A single tryptophan stands out from a helix of 50S ribosomal protein L20 from the Microgenomates group, a component of the large ribosomal subunit. Arginines and lysines flank it, and a stretch of hydrophobic side chains lies alongside. This surface is the target of a 79-residue minibinder. All structures and effects on binding described here come from computation, and none has been measured.

The target sequence is: MTKHRLVKAASEATLHAGQYAYAGRKLRKRQLRSLWITRLNIALRQAGMTYSTFINRLKVANITINRKILAEMAVNDSNSFKAIIDKVK

The starting binder sequence is: ESPAARQIKAALREAAAILRELIEEVDDPDLIAEARILIGLVDEDDDDWDEDDLLLLQVEMMPTIIKLLRRRAERRRRQ

The two are predicted to dock like this:
């Protein structure tokens, strides 16, 4: 097993360690979910929206990822979270 | 499983397929590692994620896909 491509900076050690634990799949998912919600809330706060409101609006709008939307967002300079938040406002 | 969850899971599988294509076209190991984590979450396809969690995963895959698309576009312009 080569480690050349998977060698990580020391600053990533916490996430790296969780990835190597065989029993840690569910713990990893919980940790990722928490990190994701924290990060998303930074963008949501700028838009004046709560996480629960945002998730409910995604359900109502039935928004799904597709190649056209992703390609359009990739050429814009805006934050991807902002682009999705604007679509459900 | 609900029809909505089935639809979101189909979108997640398509997003994972996009990630698989893109990681072959870039040379950013940290971004590739991030993409592989997301692909792995979709491939696990277990029942401990509810509809809200699947929607969250869909949202969180977008920045990684967008970064990879931009890196591929940058590489193609230099060719």
């Amino acid at each position: 097993m080569t480690k050349h491509r998977l060698v990580k900076a020391a600053s990533e050690a916490t996430l790296h360690a969780g990835q190597y634990a065989y029993a840690g799949r569910k713990l990893r998912k919980r940790q990722l979910r928490s990190l994701w919600i924290t990060r998303l809330n930074i963008a949501l706060r700028q838009a004046g929206m709560t996480y629960s409101t945002f998730i409910n609006r995604l359900k109502v709008a039935n928004i799904t990822i597709n190649r056209k939307i992703l390609a359009e967002m990739a050429v814009n300079d805006s934050n991807s979270f902002k682009a999705i938040i604007d679509k459900v406002k | 499983e609900s029809p909505a969850a089935r639809q979101i899971k189909a979108a997640l599988r398509e997003a994972a397929a996009i990630l698989r294509e893109l990681i072959e076209e870039v040379d950013d190991p940290d971004l590739i590692a991030e993409a592989r984590i997301l692909i792995g979450l979709v491939d696990e396809d277990d029942d401990d994620w509810d509809e809200d969690d699947l929607l969250l995963l869909q949202v969180e895959m977008m920045p990684t896909i967008i970064k990879l698309l931009r890196r591929r576009a940058e590489r193609r312009r230099r060719q």

Initially, the binder's third helix runs from the target's tryptophan, W36, across target residues I55, F81, I65 and L70. The second helix and the following loop offer acidic side chains to the target's R28 and K29, while the first helix lies by the target's I65 and R67. Each design below mutates the binder in the running best and is compared with it.

The first design, L38→I in the second helix, leaves the modelled interaction about as strong as before. Leucine rests against the target's W36, whereas isoleucine finds no steady partner. This contact seems dispensable, and the starting design remains the running best.

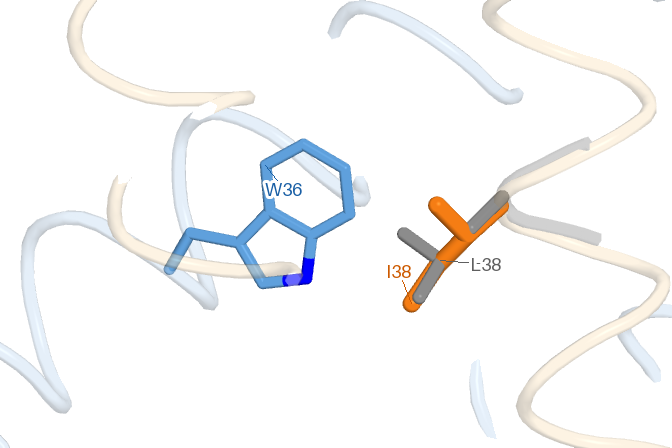
L38→I beside the target's W36, with the old side chain in gray, the new one in orange and target residues in blue. Dashes in these pictures mark polar contacts in a single prediction; the text counts only contacts that most of the models share.

With E51→K, L55→Q and E60→K together in the third helix, the modelled interaction becomes far weaker. Originally E51 touches the target's K59, L55 lies against the target's I55, L58 and K59, and E60 pairs with the target's R39. The variant cannot be placed reliably and is discarded. Lysines facing a basic surface and an amide on a hydrophobic patch are all plausible liabilities.

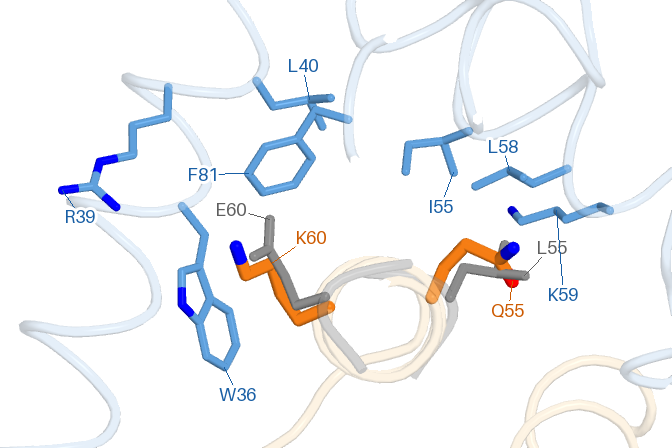
E60→K and L55→Q with target residues W36, R39, I55, L58, K59 and F81.

L55→V alone makes no appreciable difference to the modelled interaction. Valine reaches the same target residues, I55, L58 and K59, suggesting that a smaller hydrophobic side chain suffices here. The running best keeps leucine.

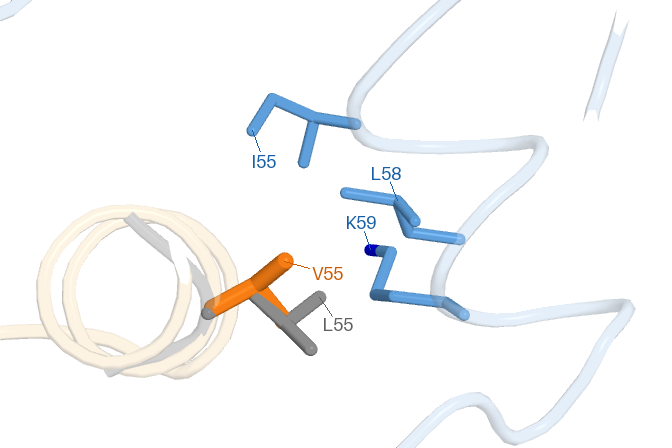
L55→V against the target's I55, L58 and K59.

The modelled interaction weakens with Q58→F, in the middle of the third helix. Glutamine hydrogen-bonds to the backbone of I63 and I65 in a target loop, which phenylalanine cannot do, although it touches the target's I65 and N66. The binder's R70 also loses its bonds to the backbone of target M73 and A74. Hydrophobic bulk appears a poor substitute for the amide, so Q58 stays.

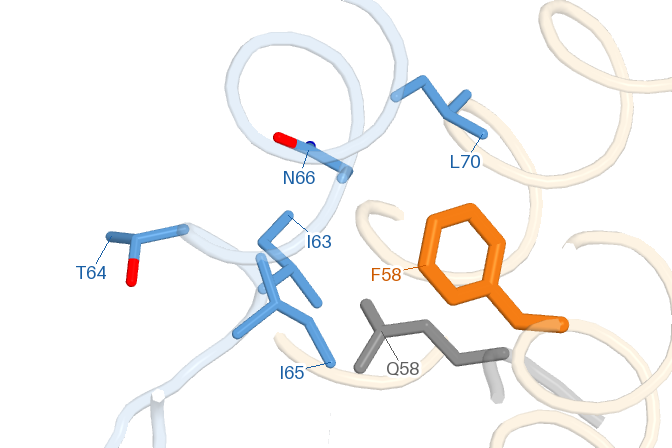
Q58→F beside target residues I63, T64, I65, N66 and L70.

Combining W49→Q, Q58→E and P63→L makes the modelled interaction much weaker. In the running best, W49 extends from a loop to the target's K29 and W36, Q58 bonds to the target backbone, and P63 meets the target's F81. No dependable binding pose emerges, and the set is dropped. Losing an aromatic ring or a hydrogen-bond donor could contribute, as could the larger residue at 63.

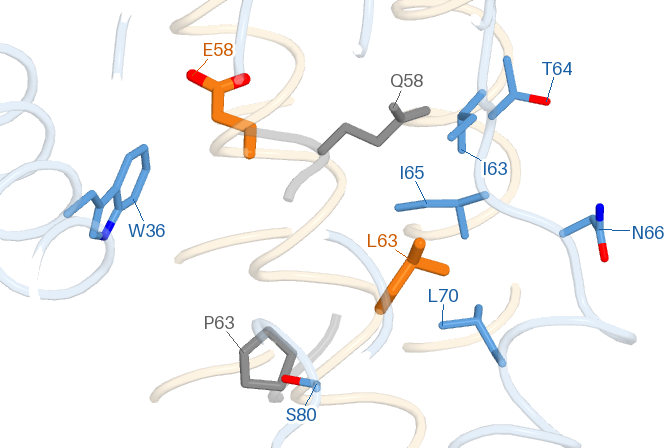
Q58→E and P63→L laid onto the earlier design's pose, near target residues W36, I63, T64, I65 and S80.

E21→Y with R70→Q also weakens the modelled interaction greatly. E21, in the first helix, forms a salt bridge with the target's R67, and R70, late in the third, bonds to the backbone of target M73, A74 and N76. Tyrosine lacks the charge and glutamine the reach, but the variant's placement is too uncertain to show which matters. Neither is kept.

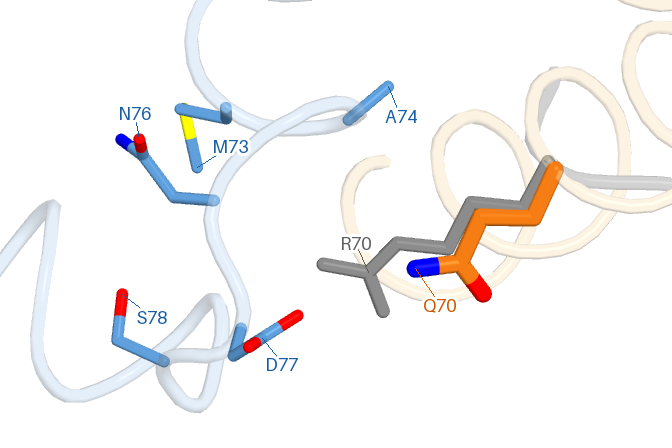
R70→Q laid onto the earlier design's pose, near target residues M73, A74, N76, D77 and S78.

When Q7→R is paired with L57→F, the modelled interaction gets stronger. In the first helix, Q7 only grazes the target's N62, whereas the longer arginine hydrogen-bonds to it. In the third, phenylalanine takes over leucine's contact with the target's W36, perhaps offering the indole a broader surface. Either could be responsible, and both enter the running best.

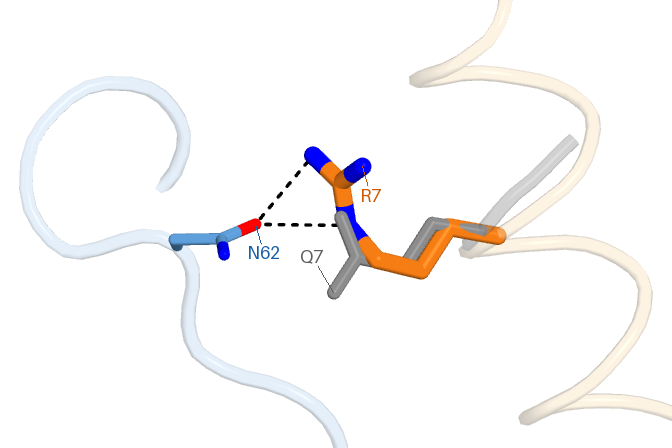
Q7→R beside the target's N62.

L41→M and E44→S, both in the second helix, give a weaker modelled interaction. Methionine preserves leucine's contacts with the target's K29, L32 and W36, but serine replaces salt bridges to the target's R28 and K29 with a hydrogen bond to K29. The lost charge is the likelier cause, though it is not tested alone. The pair is set aside.

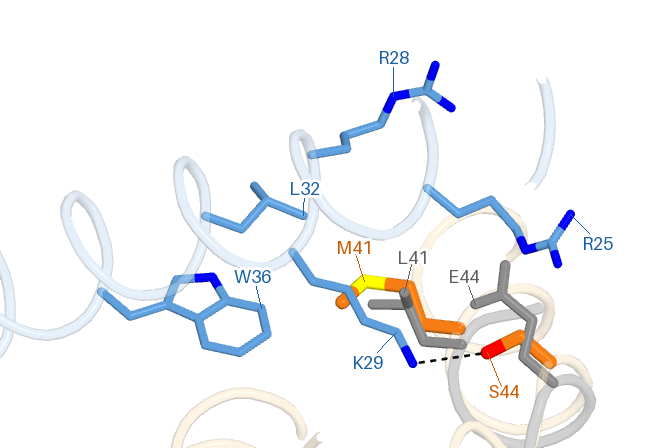
L41→M and E44→S with target residues R25, R28, K29, L32 and W36.

The single mutation L56→F sharply weakens the modelled interaction. Leucine sits in the third helix against the target's W36 and I37, and with phenylalanine the complex has no trustworthy arrangement. A rigid ring probably does not fit this space, so leucine is retained.

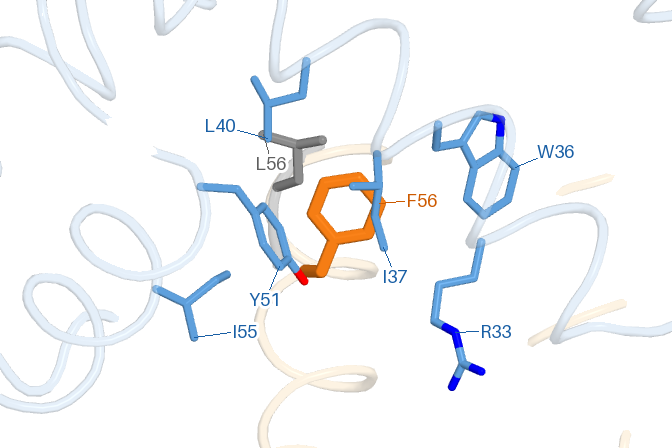
L56→F among target residues R33, W36, I37, L40, Y51 and I55.

After A4→R, near the binder's N-terminus, the modelled interaction is essentially unchanged. Alanine has no lasting contact, while arginine reaches the target's K59 and the binder's E51 loses touch with that lysine. One peripheral contact seems to replace another, and the mutation is not adopted.

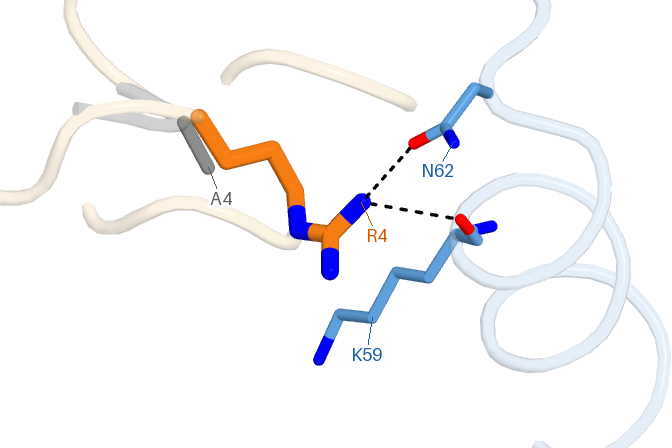
A4→R near the target's K59 and N62.

A design carrying D53→E, Q58→L and E60→W has a far weaker modelled interaction. These third-helix positions originally supply a salt bridge to the target's R33, hydrogen bonds to the target's loop backbone and a salt bridge to the target's R39, respectively. The variant finds no convincing pose and is abandoned. Leucine cannot make glutamine's bonds and tryptophan may be too large, but their effects cannot be separated.

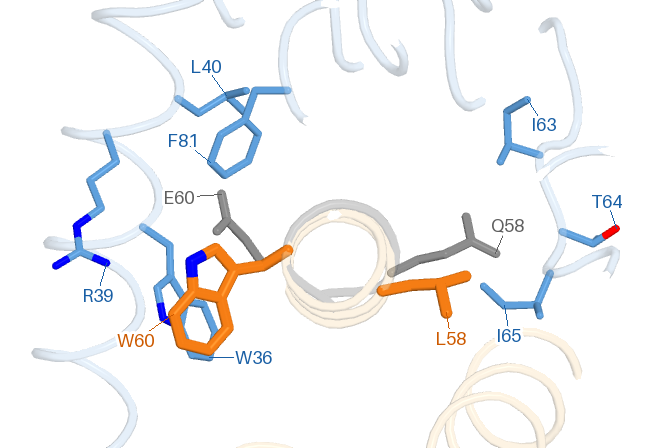
E60→W and Q58→L with target residues W36, R39, I63, T64, I65 and F81.

P63→A makes the modelled interaction far stronger and is carried into the running best. Both residues touch the target's F81, so the explanation probably lies in the backbone: proline interrupts helical hydrogen bonding, whereas alanine supports it without adding bulk. The interface shifts as well. The binder's E34 pairs with the target's R39, L38 regains the target's W36 and V59 reaches the target's L58, while Q58 lets go of the target's T64 and I65.

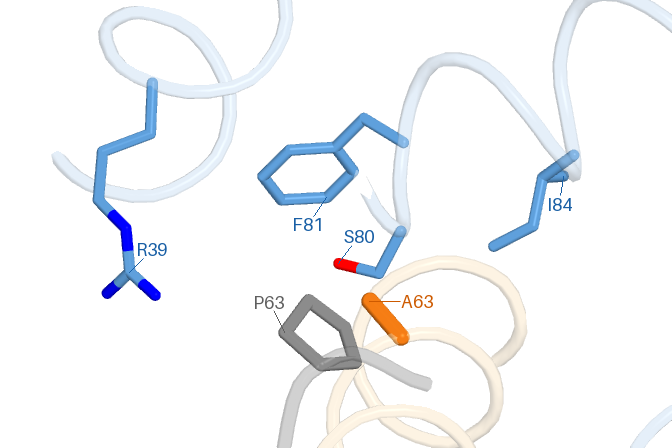
P63→A near target residues R39, S80, F81 and I84.

Introducing E44→D and A63→I weakens the modelled interaction. The shorter aspartate loses the salt bridges to the target's R28 and K29 and merely brushes the target's R25. Isoleucine adds the target's S80 and I84 to its contact with F81, and the binder's R70 gains partners, but the binder's V59 leaves F81 and E34 leaves the target's R39. Lost charge pairing or crowding could outweigh the gains, and neither mutation survives.

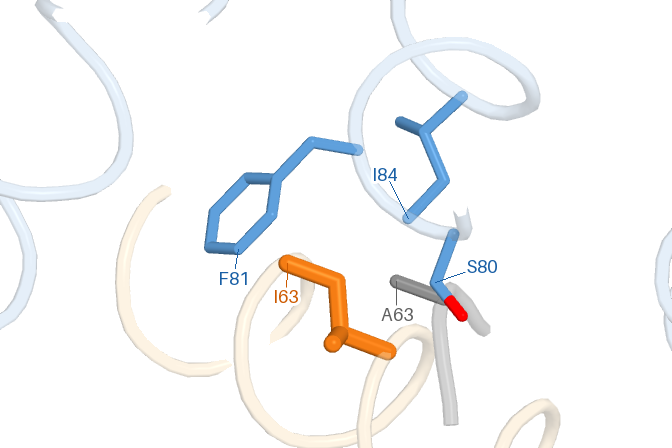
A63→I against the target's S80, F81 and I84.

For E21→D with L56→M, the modelled interaction is weaker, and the running best stands. Aspartate keeps the salt bridge to the target's R67, while methionine keeps the target's W36 and I37 and extends to its L40. These contacts do not explain the decline.

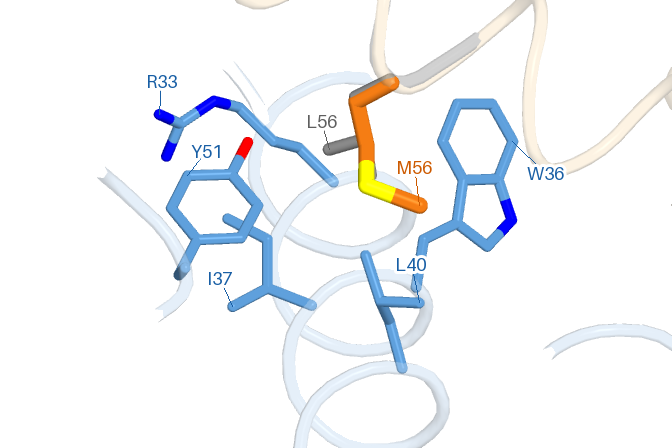
L56→M among target residues R33, W36, I37, L40 and Y51.

E14→R and E51→T together leave the modelled interaction roughly level. The first loosens the first helix's contact with the target's I65, and the second the third helix's contact with the target's K59. The binder's A11 and Q58 move onto the target's I65, possibly compensating. The pair is not taken forward.

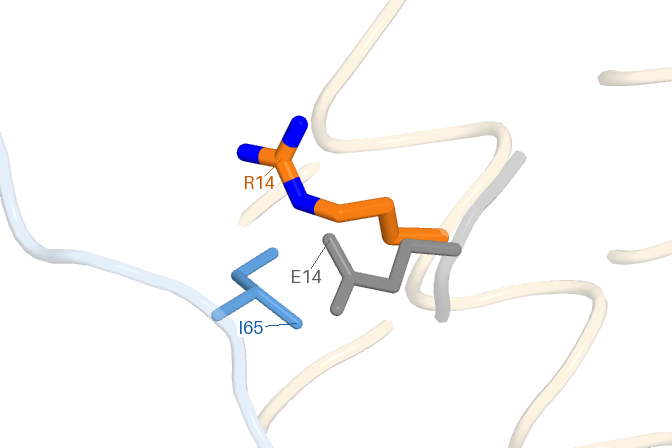
E14→R beside the target's I65.

With A5→R, E60→M and K67→D, the modelled interaction strengthens. Position 5 has no steady target contact before or after. Methionine at 60 gives up the salt bridge to the target's R39 but spans its W36 and F81, a good match for a flexible hydrophobic chain. Further along the third helix, K67 sits near the like charge of the target's R39, and aspartate removes that apparent repulsion while hydrogen-bonding to the target's S80. All three join the running best, their individual shares unknown.

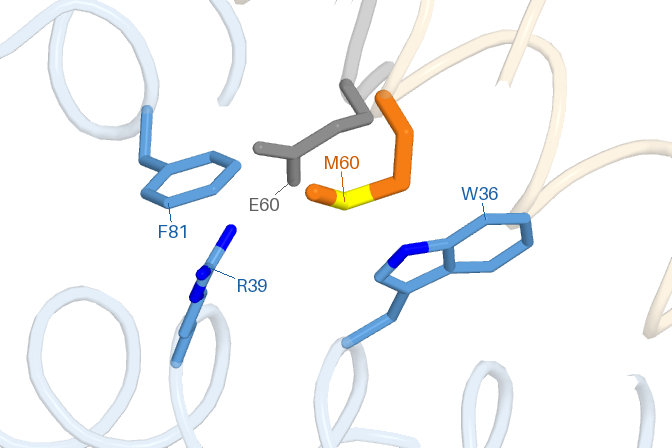
E60→M with the target's W36, R39 and F81.

E44→D combined with the reversion M60→E leaves a much weaker modelled interaction and is rejected. Aspartate again loses the target's R28 and K29. Glutamate at 60 recovers the salt bridge to the target's R39 but loses its F81, and the binder's V59 and I66 slip from the target's L58 and L70. This is consistent with a preference for methionine, although E44→D confounds the comparison.

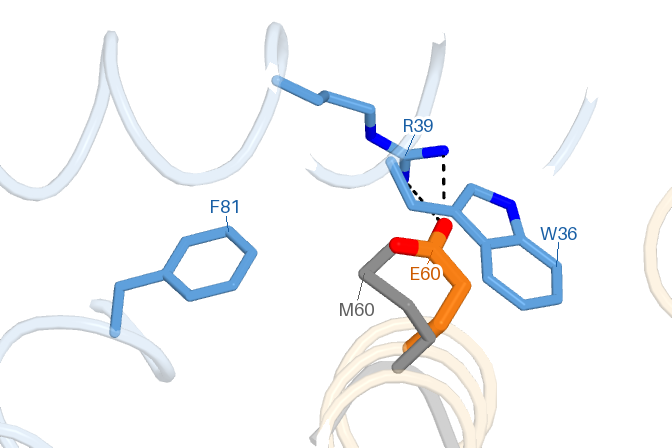
M60→E with the target's W36, R39 and F81.

A11→G in the first helix has little effect on the modelled interaction. Both residues only skim the target's I65, which the binder's Q58 now touches. The methyl group seems to contribute little, and the running best is unchanged.

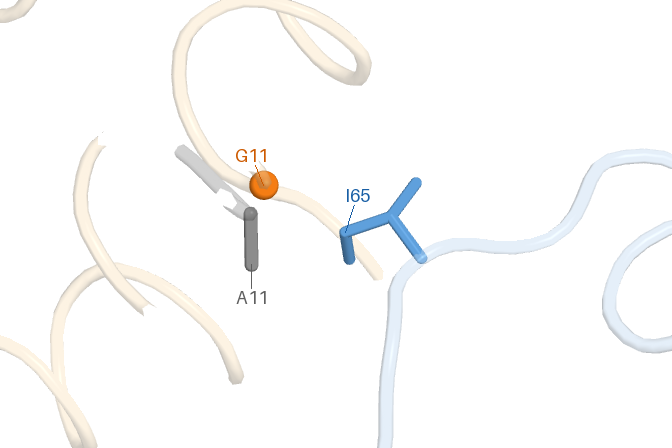
A11→G beside the target's I65.

The best design overall carries A5→R, Q7→R, L57→F, E60→M, P63→A and K67→D. Its modelled interaction is far stronger than that of the start, and its interface is predicted with confidence, although the bond from R7 to the target's N62 does not persist.

Its sequence is: ESPARRRIKAALREAAAILRELIEEVDDPDLIAEARILIGLVDEDDDDWDEDDLLLFQVMMMATIIDLLRRRAERRRRQ

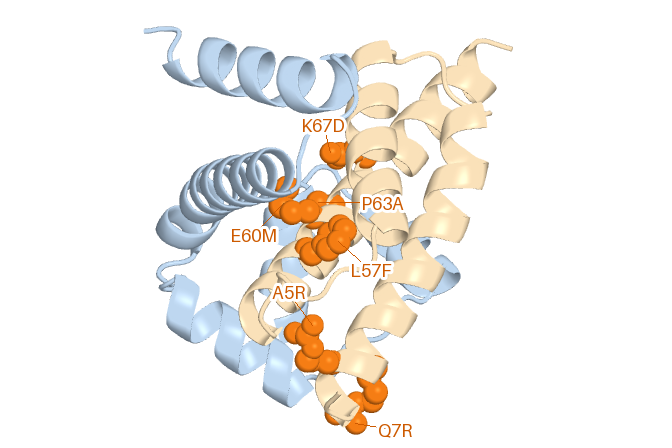
The final complex, with the target in pale blue, the binder in pale orange and the side chains that differ from the start as orange spheres.

Against this target, the predictions favor a proline-free third helix with a closely fitted hydrophobic face. Binder residues L41, W49, L56, F57 and M60 surround the target's W36, while V59, M60 and a small residue at 63 meet its F81. The binder's L55, for which valine serves equally, covers the target's I55 and L58, and M62, I66 and L69 cover the region around the target's L70. The clearest things to avoid are phenylalanine at 56 or 58 and proline at 63.

Around this core, the predictions favor side chains that can bond to the target backbone, glutamine at 58 and, less certainly, arginine at 70. They also favor acids opposite the basic rim: the binder's E21 facing R67, E34 facing R39, D52 facing K59, D53 facing R33, and a full-length glutamate at 44 facing R28 and K29. Designs that shorten or neutralize E44, or add lysine opposite the target's positive charges, are predicted to bind more weakly, although those mutations appear only in combination with others.